Client: How does a nanobody grip a site where acidic side chains lie right beside greasy ones? The target is molybdenum cofactor biosynthesis protein MoaD from Halorhodospira halochloris.

Target sequence: MSTTKEHIAVYIEFFGAFREYGTGVELSLESGCRAEQVKLALESTIGSGAANLLTHSVLADEEQILGPDWQLDKPAHLAILPPVSGG

Starting nanobody: QVQLVESGGGLVQAGDSLRLSCAASGRSISTWNLGWFRQALGKEREFVAVISSSGGSTYYTDSVKGRFTISRDNAKNTVYLQMNSLKPEDTAVYYCARLGVFNPNYAYDESSYDYWGQGTQVTVSS

Backbone model:
């Protein structure tokens, strides 16, 4: 069986406070990336000024928040969601 | 560009029914979670209802449970809010918007929604 590393398209939509950085961004990331690695790549793209916000934010698809065992294995359309304030 | 547009509002009497529509242009809503908020004069905008992209799951605020039903018709690219047994307290501008993730920790918070429509006025007189 032959495997090669591949880069997979990930589109990330920006919600809440992330809207100051635009509506979203497309990243090209290695197969097997976990959610925390995607957040680090996002930080590299939008700037270190977002580091604290990203630390307290979650990645999700339409159905669920991505957990620690999620891995990038196919093109993905995700949301980055800042912490919910008050309540 | 994507545009959500609400319609179906009006002036009605207490006890009447109305159906609100939220229609999308420019993109299919088949993968979107869509919800309704309302804002009464002088109040903060509040969550009313939300439906998952599949249509299989819904949440409602307590004050509308049993009276309001959210539904979707992906063929018409539209979400509906059927409002029965209307009360004066339901008077508000009703907005539809897309929820980023269908999860109760986010579903009630307007900052988790985007593509807000312009709103449609519902006025319920006694």
């Amino acid at each position: 069986m032959s495997t090669t590393k591949e880069h997979i398209a990930v589109y990330i939509e920006f919600f809440g406070a992330f809207r100051e950085y635009g509506t979203g961004v497309e990243l090209s990331l290695e197969s097997g990336c976990r959610a925390e690695q995607v957040k680090l790549a996002l930080e590299s793209t939008i700037g270190s000024g977002a580091a604290n916000l990203l630390t307290h934010s979650v990645l999700a698809d339409e159905e669920q928040i991505l957990g620690p065992d999620w891995q990038l294995d196919k093109p993905a359309h995700l949301a980055i969601l800042p912490p919910v304030s008050g309540g | 560009q994507v545009q959500l547009v609400e319609s179906g509002g009006g002036l009605v009497q207490a006890g009447d029914s109305l159906r609100l529509s939220c229609a999308a242009s420019g993109r299919s809503i088949s993968t979107w979670n869509l919800g309704w908020f309302r804002q009464a004069l002088g109040k903060e905008r509040e969550f009313v209802a939300v439906i998952s992209s599949s249509g299989g799951s819904t949440y409602y605020t307590d004050s509308v449970k049993g009276r309001f039903t959210i539904s979707r018709d992906n063929a018409k690219n539209t979400v509906y809010l059927q409002m029965n047994s209307l009360k004066p307290e339901d008077t508000a501008v009703y907005y539809c918007a897309r929820l980023g993730v269908f999860n109760p920790n986010y579903a009630y918070d307007e900052s988790s929604y985007d593509y807000w429509g312009q709103g449609t006025q519902v006025t319920v007189s006694s």

Consultant: It has to cover nonpolar surface without stranding charges away from water. Everything said here about binding, structures and outcomes alike, comes from computed predictions rather than measurements. Numbering runs sequentially along each chain, not by an antibody scheme.

Initially, CDR3 makes most of the contacts. Its Arg98 forms a salt bridge with the target's Glu13, while Asp114 pairs with the target's Arg19 but also lies near Glu13. The nanobody's Val101 and Tyr106 rest against largely nonpolar surface around the target's Leu81. Each design mutates the parent sequence, meaning the best nanobody so far.

Client: What happens with asparagine in place of Thr31 and lysine in place of Arg98?

Consultant: Predicted binding is reduced. In the parent sequence, Thr31 in CDR1 grazes the target's Glu62 and Arg98 pairs with Glu13, but this design has no reliable pose. Lysine keeps the charge without arginine's broad hydrogen-bonding group, which may matter, though either mutation could be responsible.

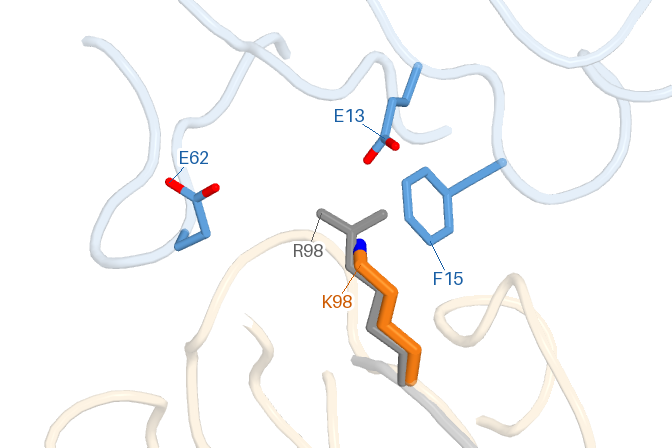
Lysine in place of Arg98, overlaid on the parent pose near Glu13, Phe15 and Glu62, with the old side chain gray, the new orange and target residues blue. Throughout, dashed lines are the polar contacts of just the one model drawn; the discussion ignores those that don't recur across predictions.

Client: And aspartate in place of Ser112, with alanine in place of Tyr115?

Consultant: This design underperforms in silico. The original CDR3 residues only brush the target's Phe15 and Glu13, respectively, and the new complex cannot be modelled confidently. Such light contacts leave the result unexplained.

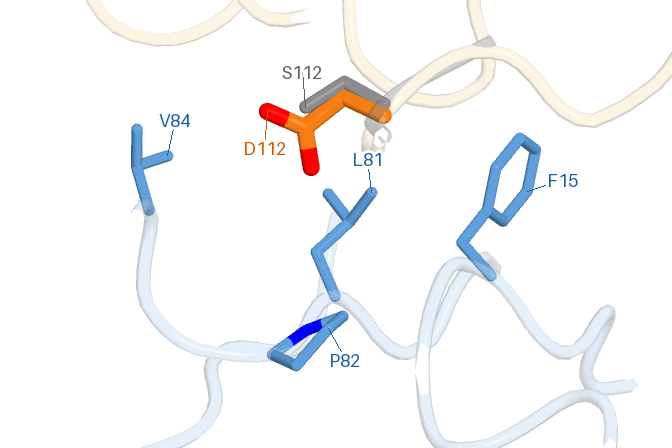
Aspartate in place of Ser112, overlaid on the parent pose near the target's Phe15, Leu81, Pro82 and Val84.

Client: What about alanine in place of Arg98 and isoleucine in place of Tyr115?

Consultant: It is predicted to bind worse, again without a dependable pose. Alanine cannot form the salt bridge to the target's Glu13, a plausible cost, but the tyrosine goes too. The starting nanobody remains the parent sequence.

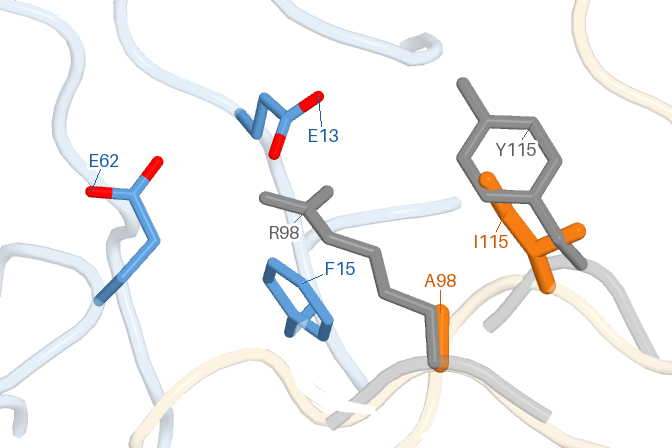
Alanine in place of Arg98 and isoleucine in place of Tyr115, overlaid on the parent pose near the target's Glu13, Phe15 and Glu62.

Client: How does tryptophan in place of Tyr113 fare?

Consultant: It is expected to enhance affinity, and it is carried forward. The tyrosine hardly meets the target's Phe15, whereas Trp113 hydrogen-bonds through its backbone to Arg19 on the target's helix. Since the bond uses the main chain, the larger ring may help indirectly by positioning CDR3.

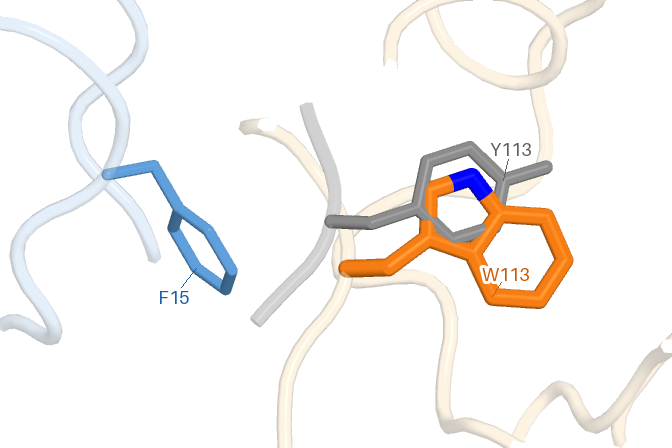
Tryptophan in place of Tyr113, beside the target's Phe15.

Client: Suppose we put arginine in place of Ser52 and phenylalanine in place of Gly100?

Consultant: Predicted binding is greatly improved, and both mutations join the parent sequence. Ser52 in CDR2 has no lasting contact, but Arg52 forms a salt bridge with the target's Glu63. Where glycine only skims the surface, Phe100 packs against the target's Glu13, Phe15, Asp61, Glu62, His77, Leu78 and Ala79.

Pairing a charge and filling empty space both make chemical sense, though their shares cannot be separated. The gain comes despite Val101 leaving the target's Leu81 and Phe102 losing a backbone hydrogen bond to Glu62.

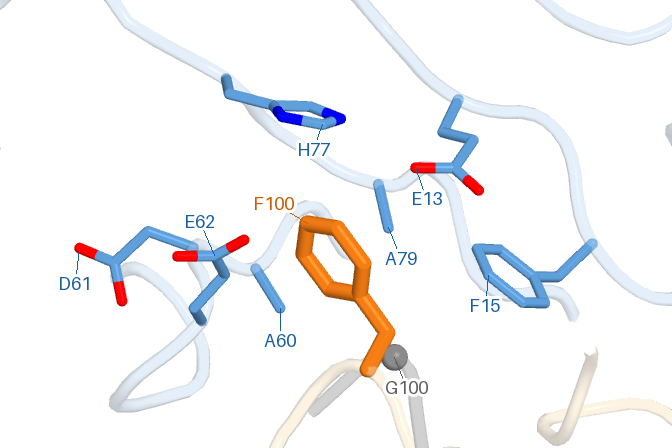
Phenylalanine in place of Gly100, among the target's Glu13, Phe15, Ala60, Asp61, Glu62, His77 and Ala79.

Client: What about asparagine in place of Ser112 and serine in place of Asp114?

Consultant: The pair is expected to reduce affinity. Position 112 still touches the target only lightly. Ser114 removes a negative charge near the target's Glu13 but loosens the packing on Phe15. Elsewhere, Arg98 and Phe100 lose their hold on Glu13, and Asp109 leaves the target's Val84, suggesting that CDR3 shifts.

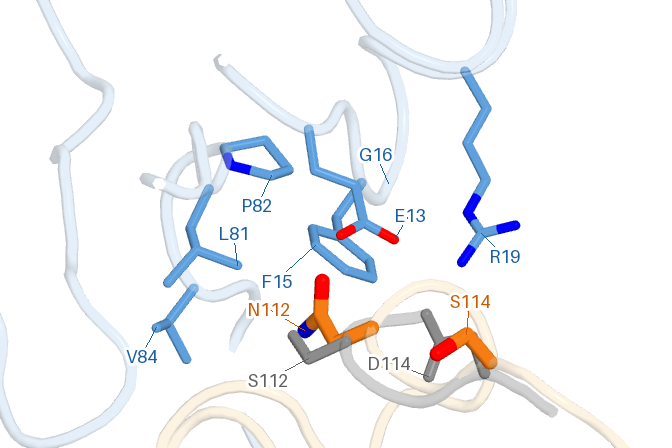
Serine in place of Asp114 and asparagine in place of Ser112, near the target's Glu13, Phe15, Arg19, Leu81 and Val84.

Client: And aspartate in place of Trp32, with tryptophan in place of Ser53?

Consultant: That design is predicted to bind worse. Position 32 in CDR1 has no persistent target contact either way. Trp53 in CDR2 packs against and hydrogen-bonds to the target's Glu63, which serine merely grazes, so the added contacts do not account for the decline.

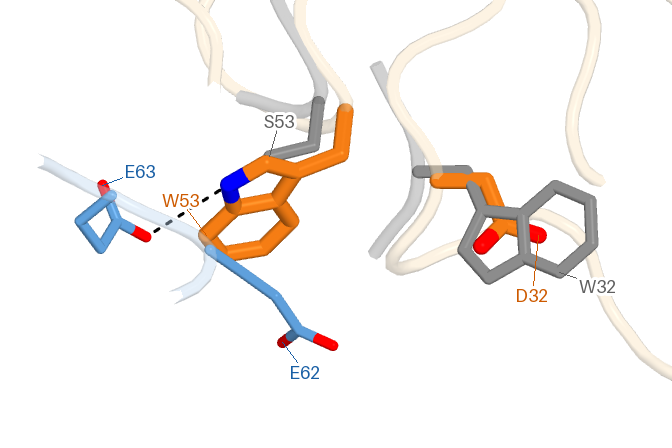
Tryptophan in place of Ser53 and aspartate in place of Trp32, with the target's Glu62 and Glu63.

Client: What if tryptophan in place of Ser53 accompanies asparagine in place of Ser112?

Consultant: Predicted binding is sharply reduced. Trp53 engages the target's Glu63 as before, and Asn112 brushes the surface around Leu81 and Pro82. Asp109 again loses the target's Val84, a recurrence suggesting that Asn112 disturbs this stretch of CDR3.

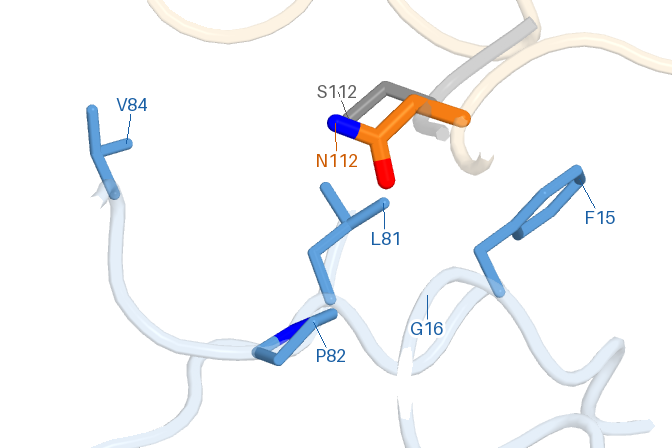
Asparagine in place of Ser112, near the target's Phe15, Gly16, Leu81, Pro82 and Val84.

Client: And tryptophan in place of Ser53 with leucine in place of Tyr106?

Consultant: It underperforms badly in silico, and no trustworthy pose emerges. In the parent sequence, Tyr106 covers the target's Ile65, Leu81 and Val84. Leucine is nonpolar too, but may be too short to span that patch. Trp53 could share the blame.

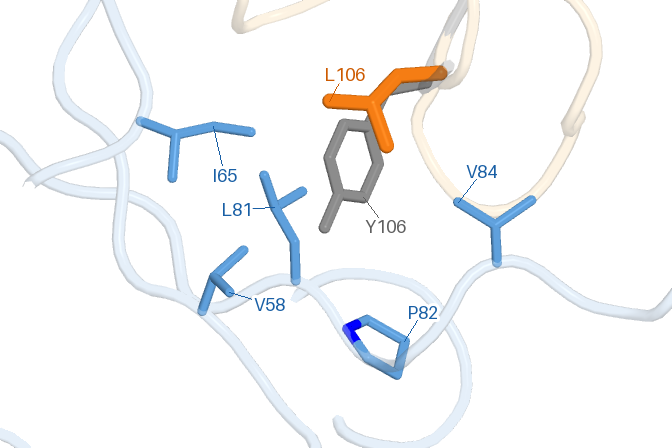
Leucine in place of Tyr106, with the target's Val58, Ile65, Leu81, Pro82 and Val84.

Client: What does tryptophan in place of Ser53 do alone?

Consultant: It is expected to reduce affinity. The ring packs on the target's Glu63, here without a hydrogen bond, and perhaps crowds a carboxylate that Arg52 already engages. The milder loss suggests that Asn112 and Leu106 each add harm in their pairings with it.

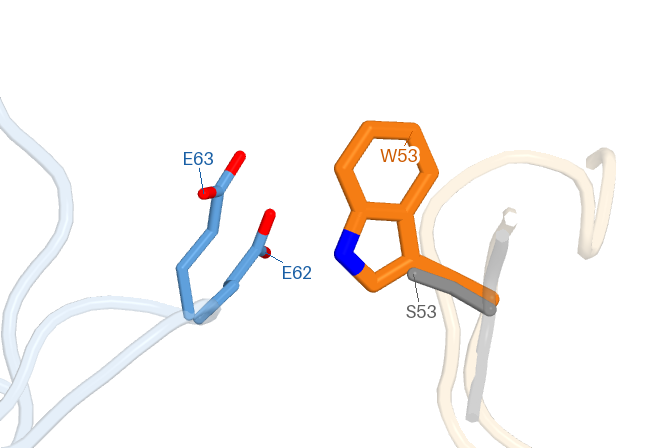
Tryptophan in place of Ser53, beside the target's Glu62 and Glu63.

Client: How about glutamate in place of Asn33 and tyrosine in place of Phe100?

Consultant: This is predicted to bind far worse, with no convincing pose. Asn33 in CDR1 sits at the edge of the target's Glu62, so glutamate could be repelled. Tyrosine also adds a hydroxyl to a closely surrounded ring. Either might contribute.

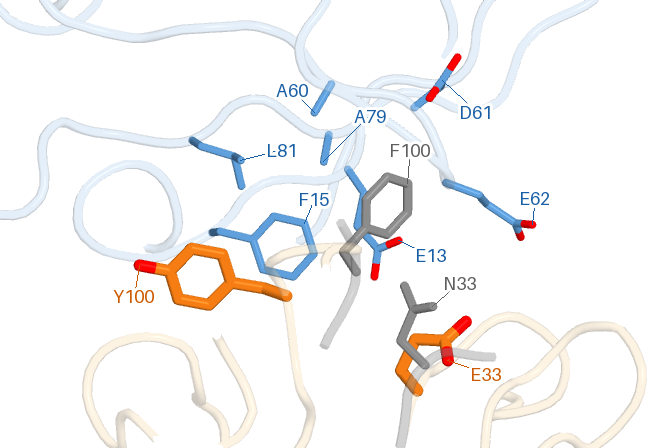
Tyrosine in place of Phe100 and glutamate in place of Asn33, near the target's Glu13, Phe15, Asp61, Glu62 and Ala79.

Client: What comes of aspartate in place of Trp32 with serine in place of Asp114?

Consultant: The design outperforms in silico and becomes the parent sequence. Position 32 still makes no stable contact. Ser114 only brushes the target's Glu13 and Phe15, giving up some packing but removing a like-charge encounter. That relief is a plausible reason, though neither mutation is isolated, and Ser114 alongside Asn112 gives the opposite outcome.

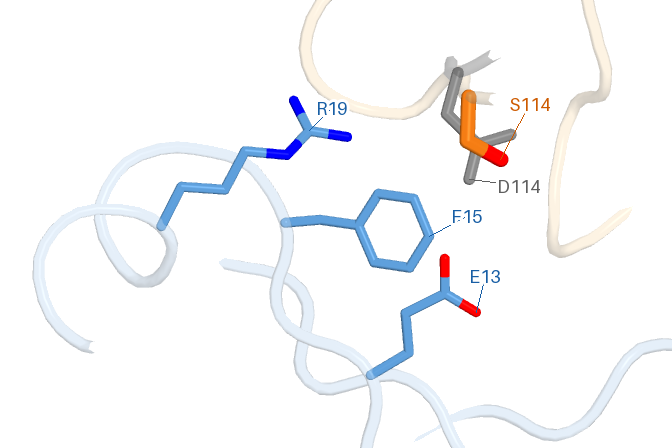
Serine in place of Asp114, near the target's Glu13, Phe15 and Arg19.

Client: And histidine in place of Tyr106?

Consultant: Predicted binding is much reduced. Histidine keeps the target's Leu81 and Val84 but loses Ile65. New packing by Val101 on the target's Glu62 and Glu63, and by Ser114 on Phe15, does not compensate. Taken with the leucine design, this suggests the patch needs a large aromatic ring.

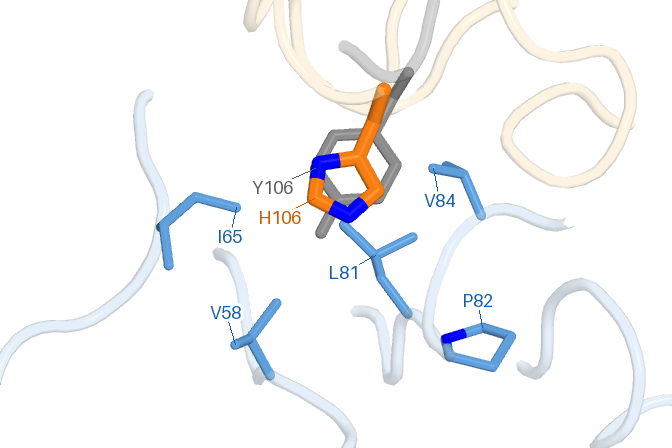
Histidine in place of Tyr106, with the target's Val58, Ile65, Leu81, Pro82 and Val84.

Client: What about arginine in place of Phe100?

Consultant: It is expected to reduce affinity substantially. Arginine gains a salt bridge to the target's Glu13 and hydrogen bonds to the backbone of Asp61 and His77, but packs only on Phe15 and Ala79. Val101 also trades the target's Ala60 and Gln64 for Leu81. The polar bonds apparently cannot repay the lost ring packing and the cost of shielding a charge from water.

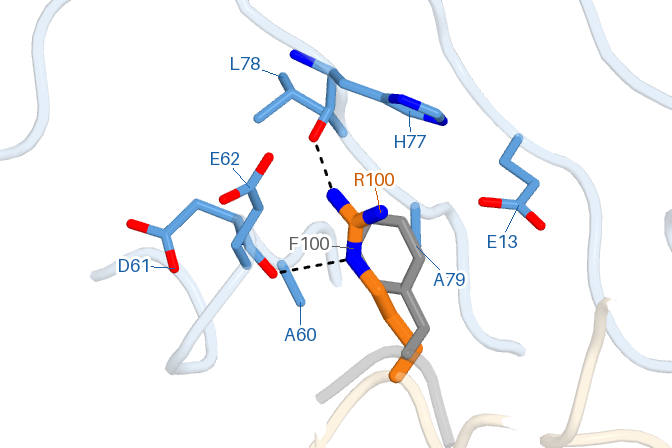
Arginine in place of Phe100, among the target's Glu13, Ala60, Asp61, Glu62, His77, Leu78 and Ala79.

Client: And tyrosine in place of Ser53, with isoleucine in place of Phe102?

Consultant: Predicted binding is essentially unchanged, so the parent sequence stays. Tyr53 packs against and hydrogen-bonds to the target's Glu63, while Ile102 gives up phenylalanine's faint contacts with Glu62 and Glu63. Val101 picks up the target's Glu62, and Tyr106 reaches Val58. The mutations may offset each other, or both may matter little.

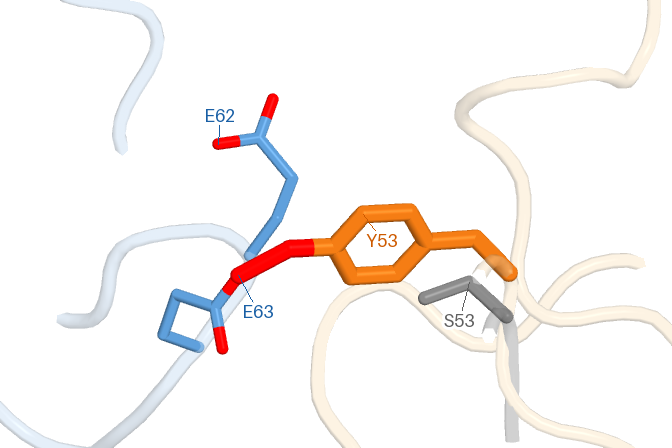
Tyrosine in place of Ser53, beside the target's Glu62 and Glu63.

Client: What happens with isoleucine in place of Val101 and aspartate in place of Ser114?

Consultant: That design is predicted to bind much worse. Valine rests on the target's Ala60 and Gln64, whereas isoleucine leaves Ala60 and meets Glu63, Gln64 and Ile65. Asp114 regains packing on Phe15 but restores the negative charge beside Glu13. Both a poorer fit and repulsion are plausible.

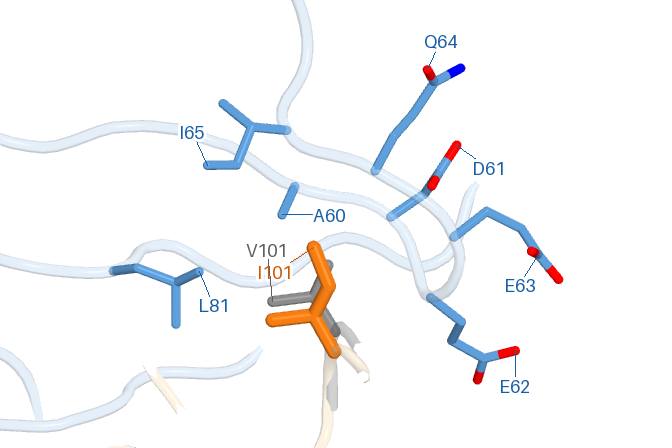
Isoleucine in place of Val101, near the target's Ala60, Glu63, Gln64, Ile65 and Leu81.

Client: And leucine in place of both Ser111 and Ser112?

Consultant: It underperforms markedly in silico. Leu111 keeps the backbone hydrogen bonds to the target's Gly16 and Arg19. Leu112 packs on Pro82, replacing light contacts with Phe15, Leu81 and Val84, but Asp109 loses Val84. As with asparagine at 112, extra bulk may displace the loop.

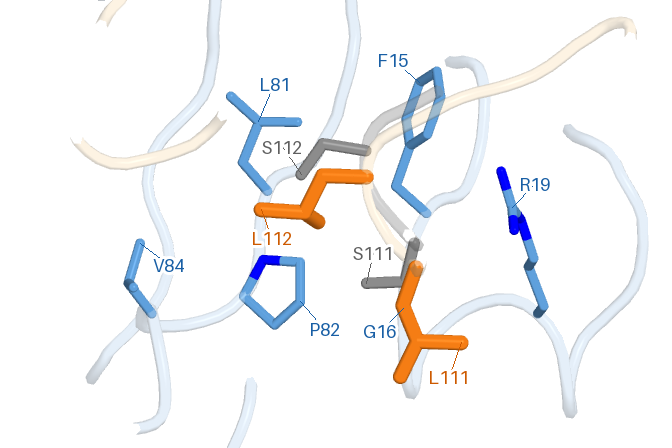
Leucine in place of Ser111 and Ser112, near the target's Phe15, Gly16, Arg19, Leu81, Pro82 and Val84.

Client: What about leucine in place of Phe100 and asparagine in place of Ser112?

Consultant: Predicted binding is strongly reduced, and the pose is too uncertain to read. Leucine may underfill the space between the target's Phe15 and Ala79, but Asn112 is already suspect, so the cause is unresolved.

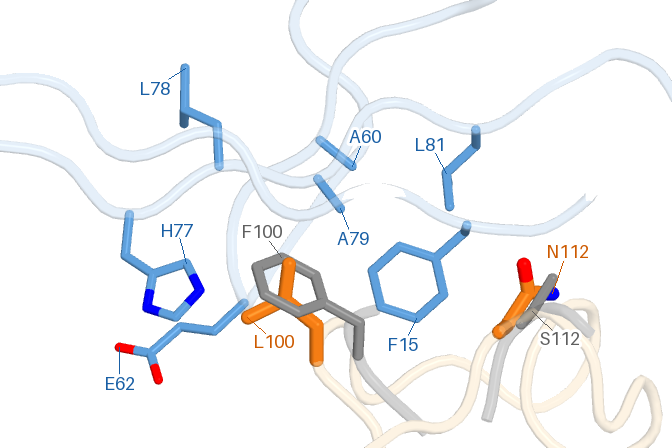
Leucine in place of Phe100 and asparagine in place of Ser112, near the target's Phe15, Glu62, His77, Ala79 and Leu81.

Client: And asparagine in place of Thr31 with tyrosine in place of Phe100?

Consultant: The pair is expected to reduce affinity greatly. Position 31 still only grazes the target's Glu62. Tyr100 keeps phenylalanine's contacts, adds the target's Ala60 and hydrogen-bonds to the backbone of His77, so the contacts do not explain the drop. Burying a hydroxyl may be costly, but Asn31 cannot be excluded.

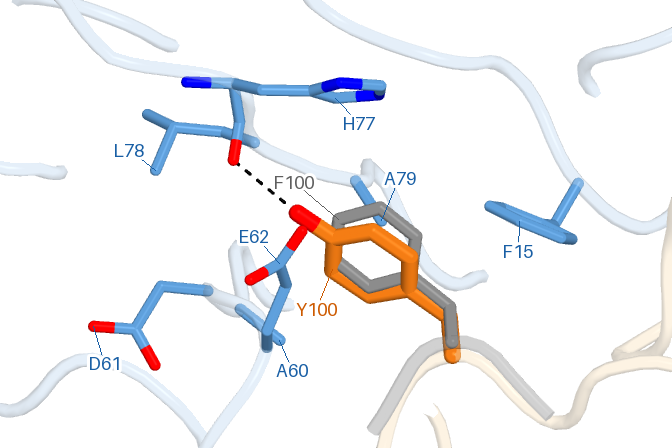
Tyrosine in place of Phe100, among the target's Phe15, Ala60, Asp61, Glu62, His77, Leu78 and Ala79.

Client: Which design is best overall?

Consultant: The one carrying Asp32, Arg52, Phe100, Trp113 and Ser114. It is predicted to bind far better than the starting nanobody, with a confidently modelled interface.

Its sequence is: QVQLVESGGGLVQAGDSLRLSCAASGRSISTDNLGWFRQALGKEREFVAVIRSSGGSTYYTDSVKGRFTISRDNAKNTVYLQMNSLKPEDTAVYYCARLFVFNPNYAYDESSWSYWGQGTQVTVSS

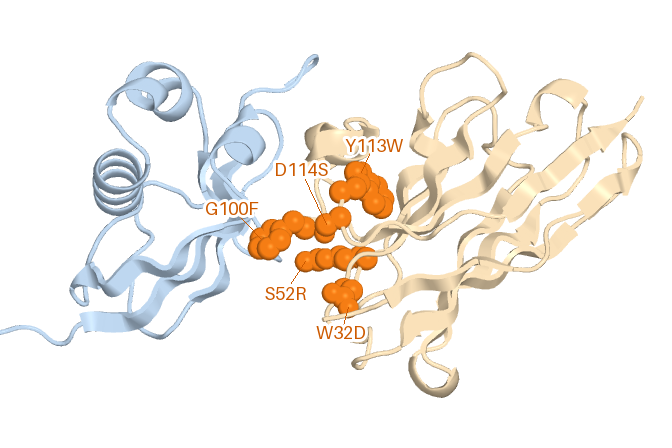
The whole final complex, with the target pale blue, the nanobody pale orange and side chains that differ from the start as orange spheres.

Client: So what does this target want from a binder?

Consultant: The predictions favor nonpolar packing flanked by paired charges. On the nanobody, that means phenylalanine at 100 against the target's Phe15, Asp61, Glu62 and His77 to Ala79, compact valine at 101 on Ala60 and Gln64, and tyrosine at 106 across Ile65, Leu81 and Val84. Arginines at 52 and 98 meet the target's Glu63 and Glu13. The backbone of Ser111 and Trp113 holds the target's Gly16 and Arg19 region, while Asp109 rests on Val84.

They disfavor arginine at 100, histidine at 106 and tryptophan at 53. Less certainly, because the evidence comes from paired mutations, they favor keeping 112 small and 114 uncharged, and avoiding tyrosine or leucine at 100 and leucine at 106. Extra contacts alone are a poor guide to predicted affinity at this site.